Researcher: The target is the addiction module toxin RelE, from unclassified Acidobacteriota: MYIGKFTPKAVEDIKGLPKNTRKALKKEFEKTILNNPAGCSDELTEPLAGFRSFHFRDYRVVYRIYEDLNAIAVVGVGKKTNDPTSDVYKRLERLATSGKLADTVLKTLRLFPSP

The starting binder is a nanobody, numbered sequentially: QVQLQESGGGLVQAGGSLRLSCAASGSTFRIYEMGWYRQAPGKEREFVAGIDIDGDTYYADSVKGRFTISRDNDTVYLQMNSLKPEDTAVYYCAALVTPRRGSLDPSLYWGQGTQVTVSS

Backbone model:
Amino acid sequence: MYIGKFTPKAVEDIKGLPKNTRKALKKEFEKTILNNPAGCSDELTEPLAGFRSFHFRDYRVVYRIYEDLNAIAVVGVGKKTNDPTSDVYKRLERLATSGKLADTVLKTLRLFPSP
Amino acid sequence: QVQLQESGGGLVQAGGSLRLSCAASGSTFRIYEMGWYRQAPGKEREFVAGIDIDGDTYYADSVKGRFTISRDNDTVYLQMNSLKPEDTAVYYCAALVTPRRGSLDPSLYWGQGTQVTVSS
């Protein structure tokens, strides 16, 4: 079973969910994603190659698996939309192409517990 | 390939001090974080202290105010003051390393460990 780690933006995404949706997603994440992260999700392509997307209702949970660290880094939770300013994939693609996505993921994977 | 070599462990009386060192060596690499974990007999390994690439430091509550972590290039130090018998453990150096800036593929390296024994 993997350890889930969340970027600051992913935490914000989760806090922005409706309360019942957030509860249901937490249960699904713990039961499905943490147990079989590669088997339950789809691989993404450039510029998000190396990330995976889990579909949960209208939402997408986007993450990268770090087997050597026994960890999953969740980078975003949001909807696929026709508006590129609100679409979760387009937001993450902009972060990836600017190099900011790698920085936030590495800071999230830290060796020691967050306060 | 990165190797971590700890030194500075030993036997000390309660109230005493020790300074641990961990030197990283090997091929071209970038150390993102370095830190210390410890494991006492019959217990799970626990976090002690860490320092990230920005120089920010982090401590377990049990060692705050007594232990100080610092870093000089690829060497990390742990100054341990006011040592207690419950600090007795094998101390492991750990490093999160990337091959280059911007890489999403870090690797976690561990040292072989150094014994710290604090007598009453």

Where does it sit?

Modeller: Against the target's strand residues F51, R64 and Y66, helical residues including L69, L106 and K107, and the loop from R110 onward. Nothing here is measured; structures and outcomes alike are computed. Each round mutates the binder's parent sequence, the best so far.

Researcher: What affinity change is expected for Y58Q with L104P?

Modeller: An increase, so both enter the parent sequence. In CDR2, Q58 keeps target R110 but loses F112. In CDR3, P104 retains target A102 and a backbone hydrogen bond to Y66, giving up F51, R64 and V105. Binder E33 gains a salt bridge to target R110. Proline may stiffen the loop, but neither mutation can be credited alone.

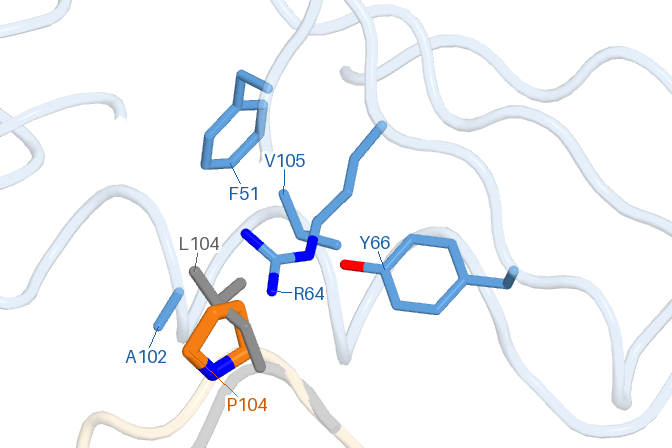
L104P beside target F51, R64, Y66, A102 and V105, with the old side chain gray, the new orange and target residues blue. Throughout, dashed lines are the polar contacts of just the one model drawn; the discussion ignores those that don't recur across predictions.

Researcher: T57L with P104I would impair predicted recognition. True?

Modeller: True. Binder position 57, in CDR2, loses its faint touch on target R110. I104 adds packing against target F51 and R64, yet binder D56 loses its backbone hydrogen bond to R110. Extra packing does not guarantee improvement.

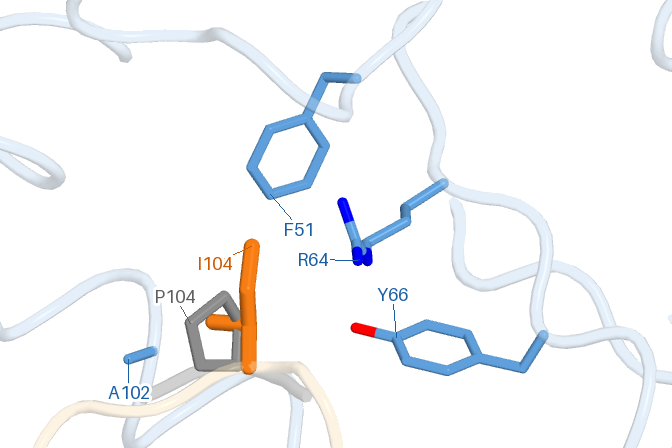
P104I with target F51, R64, Y66 and A102.

Researcher: Does G50L raise, lower or preserve predicted binding?

Modeller: It lowers it sharply. This CDR2 glycine only grazes target R110, and with leucine the complex cannot be reliably placed, leaving no contacts to explain the loss.

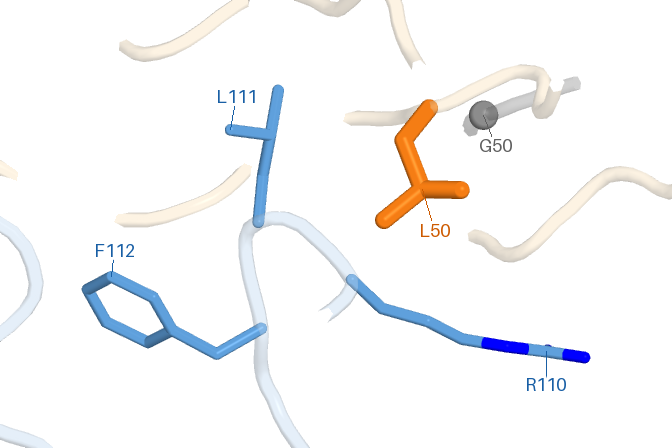
G50L with target R110, L111 and F112.

Researcher: Assume L96I and P104A are introduced. Is binding predicted to drop?

Modeller: Yes, steeply. In the parent sequence, CDR3's L96 lies against target L69, R110 and L111, while P104 meets Y66 and A102. The variant has no dependable binding mode, and either mutation could be responsible.

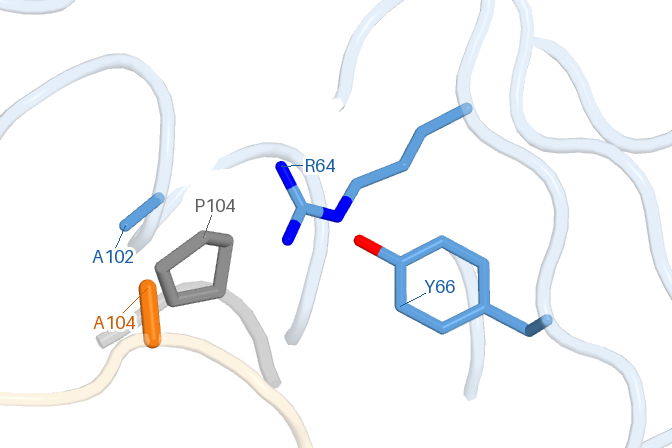
P104A laid onto the earlier design's pose, with target R64, Y66 and A102.

Researcher: Do Y32E and P106A reduce predicted binding?

Modeller: No, they increase it, and both are kept. In CDR1, E32 still touches target L106 but loses tyrosine's hydrogen bond to the D103 backbone. In CDR3, A106 keeps target Y66 and releases L106 and L109. Binder L108 gains packing and a backbone hydrogen bond with target D68, so the loop may settle better.

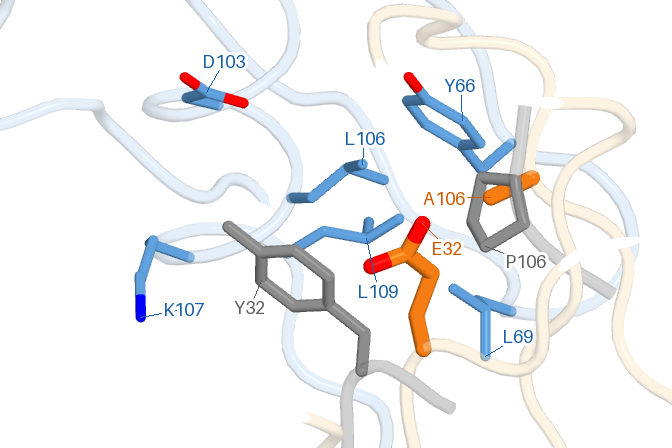
P106A and Y32E with target Y66, L69, D103, L106, K107 and L109.

Researcher: What is the predicted verdict on T98M with G102T?

Modeller: Strongly unfavourable. Within CDR3, T98 rests on target L106 and G102 brushes target A102; afterwards, no trustworthy pose emerges. Longer methionine or the loss of glycine's flexibility might disrupt the loop.

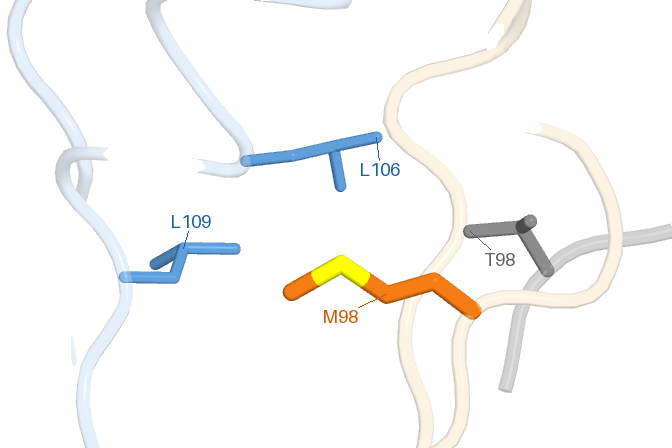
T98M with target L106 and L109.

Researcher: How should G50F with D52T change affinity?

Modeller: The prediction is a decrease. F50 packs against target F112, but T52 removes a CDR2 negative charge near target K107 and R110. Binder E33 and D54 lose their salt bridges to R110 and K107 respectively, which may outweigh the aromatic contact.

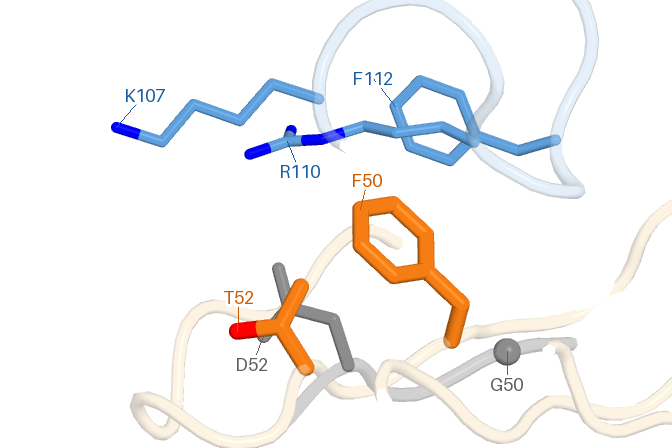
G50F and D52T with target K107, R110 and F112.

Researcher: L96I alone would impair predicted recognition. True?

Modeller: Not true; it improves, and I96 is carried forward. Leucine here touches target L109 and L111, whereas isoleucine meets L69, R110 and L111. Binder F47 also picks up L111. Branching nearer the backbone may suit this largely hydrophobic patch. The earlier failure with P104A could therefore reflect the alanine or the different parent sequence.

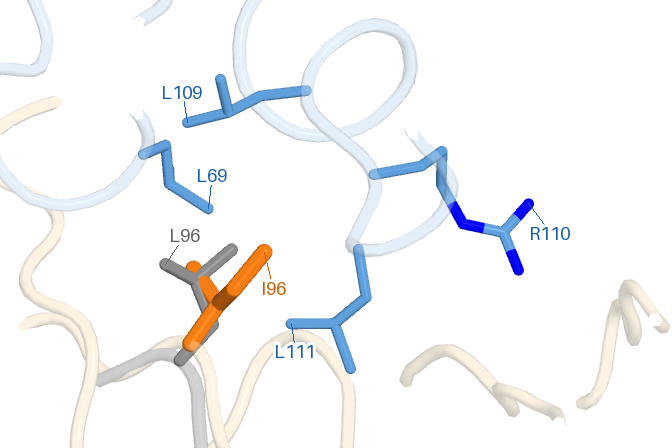
L96I with target L69, L109, R110 and L111.

Researcher: Does Y59Q raise, lower or preserve predicted binding?

Modeller: It lowers it. Neither residue at this CDR2 position consistently touches the target, yet binder D52 and D56 lose salt bridges to target K107. The tyrosine may support the loop indirectly.

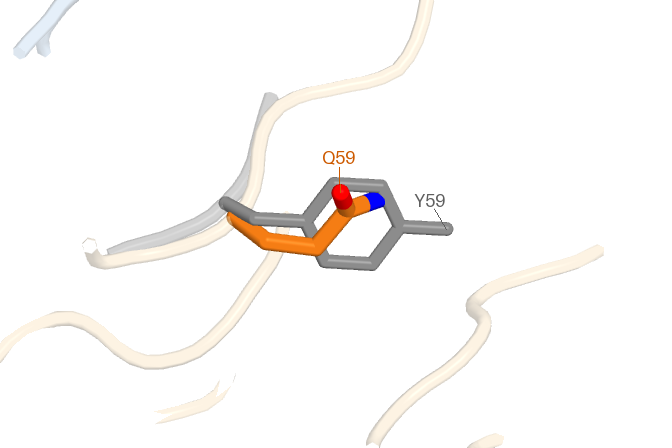
Y59Q, with the old binder laid onto the new pose and no target residue close enough to draw.

Researcher: With G35S, is binding predicted to drop?

Modeller: Yes. CDR1's glycine skims target L111, and serine skims F112 too. But binder E33 loses its salt bridge and packing with target R110, and Y37 its packing with L111. Even a small side chain may displace this target loop.

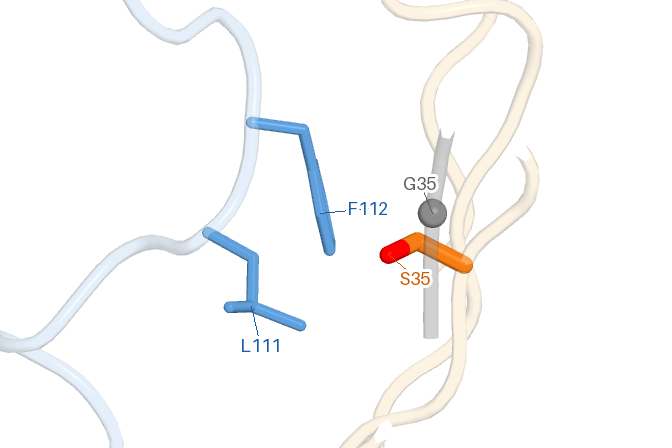
G35S with target L111 and F112.

Researcher: Does A94F reduce predicted binding?

Modeller: Yes, greatly. Alanine at the base of CDR3 nestles against target L111, while phenylalanine makes no lasting contact. Binder E33 and F47 also lose packing with L111, and the E33 salt bridge goes. The ring is probably too bulky.

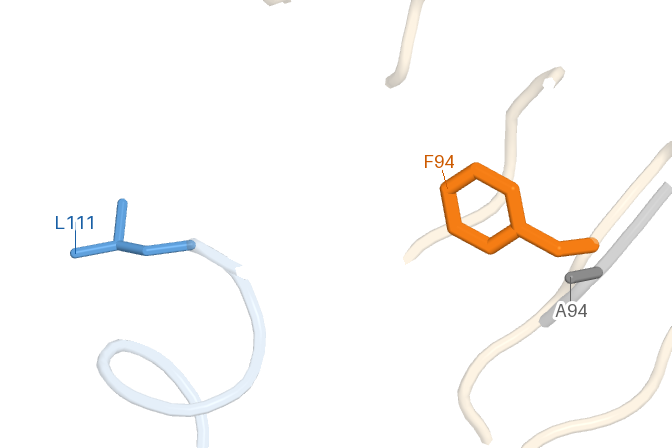
A94F with target L111.

Researcher: What is the predicted verdict on G35L with D54Y?

Modeller: Strongly unfavourable, with no credible pose. Leucine adds bulk where G35 approaches target L111, and tyrosine removes the CDR2 charge that pairs with target K107. Either could do harm.

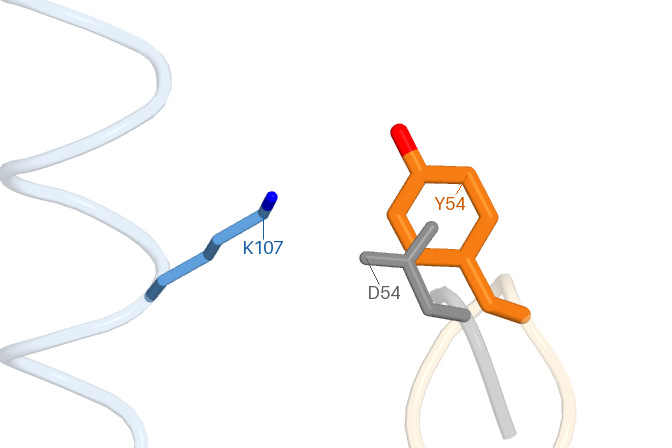
D54Y with target K107.

Researcher: What affinity change is expected for E32Y with S103N?

Modeller: An increase, and both join the parent sequence. Glutamate packs only on target L106; the restored tyrosine spans D103, L106 and K107 and hydrogen-bonds to D103. CDR3's N103, like serine, hardly touches target A102 and L106. Binder D56 switches its salt bridge from target K107 to R110, which Q58 now hydrogen-bonds. The contacts point toward tyrosine, though its effect isn't isolated.

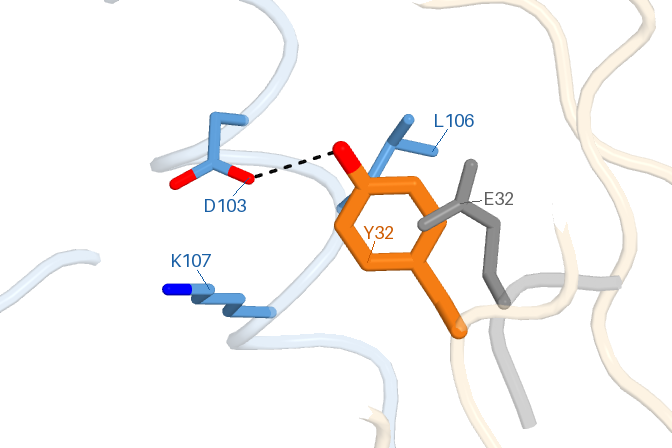
E32Y with target D103, L106 and K107.

Researcher: Reverting with I96L would impair predicted recognition. True?

Modeller: True, severely. Both side chains touch target L69, L109, R110 and L111, so those contacts don't explain it. Binder Y32 loses target D103 and Y37 loses its packing on L111, suggesting that isoleucine helps position the wider interface.

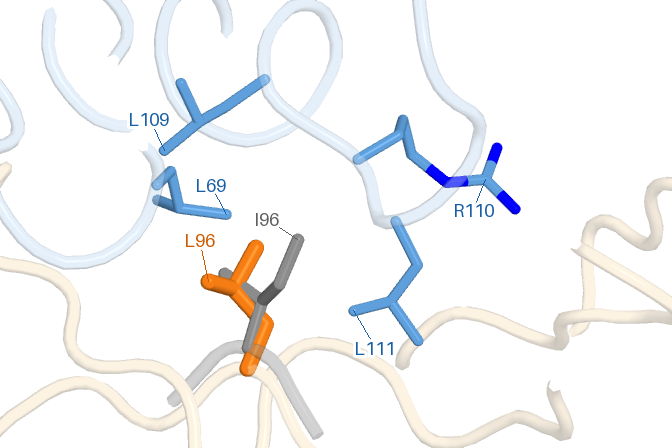
I96L with target L69, L109, R110 and L111.

Researcher: Does I96L with S107T raise, lower or preserve predicted binding?

Modeller: It lowers it. L96 retains only target L109, while CDR3's T107, like serine, just grazes target D68. Binder Y32 again loses target D103. The drop is milder than with I96L alone, for no clear reason.

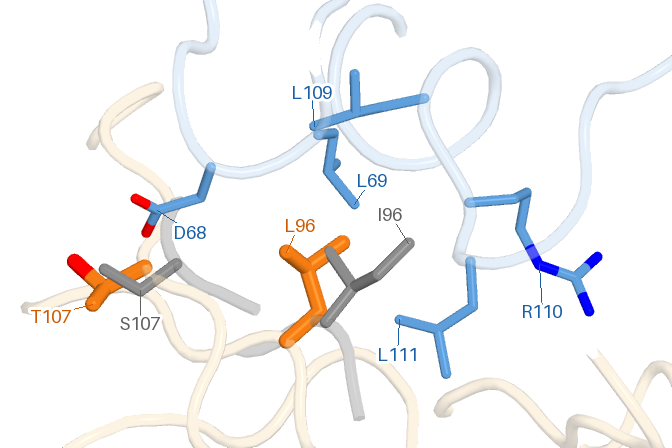
I96L and S107T with target D68, L69, L109, R110 and L111.

Researcher: Assume I96L comes with P104L. Is binding predicted to drop?

Modeller: Yes, sharply. L104 adds target V105, but L96 loses L109 and R110, and binder Y32 again parts from target D103. Since I96L alone already fares much worse, P104L's own effect is uncertain.

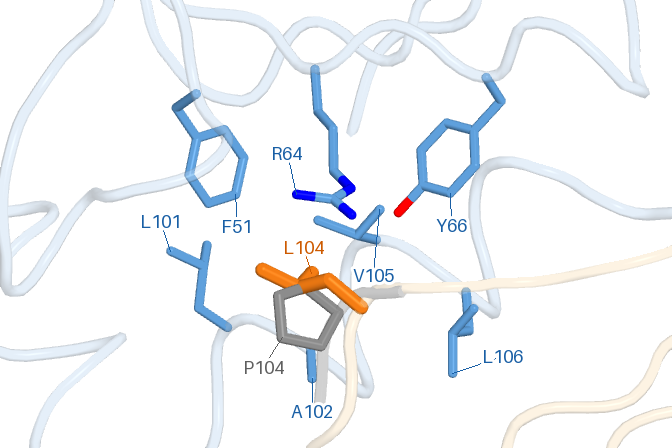
P104L with target F51, R64, Y66, L101, A102, V105 and L106.

Researcher: Which design is best overall?

Modeller: The one carrying Y58Q, L96I, S103N, L104P and P106A, predicted to be far better than the start, with a confidently modelled interface: QVQLQESGGGLVQAGGSLRLSCAASGSTFRIYEMGWYRQAPGKEREFVAGIDIDGDTQYADSVKGRFTISRDNDTVYLQMNSLKPEDTAVYYCAAIVTPRRGNPDASLYWGQGTQVTVSS

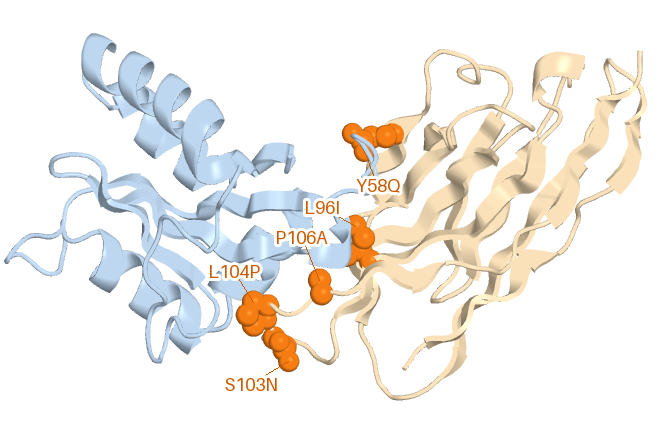
The final complex, with the target pale blue, the binder pale orange and side chains differing from the start as orange spheres.

Researcher: What does this target want from a binder?

Modeller: The predictions favor a snug hydrophobic seat for target L111, formed by binder Y37, F47 and I96, with isoleucine over leucine at 96. They favor acidic partners for the target's basic residues: binder E33, D52 and D56 for R110, D54 for K107, and D105 for R64. Binder Y32 covers target D103 to K107, Q58 hydrogen-bonds to R110, and P104 and A106 sit by Y66, though these positions changed only in paired mutations. The predictions argue against enlarging binder G35, G50 or A94, replacing Y59 with glutamine, or gaining packing at the expense of salt bridges.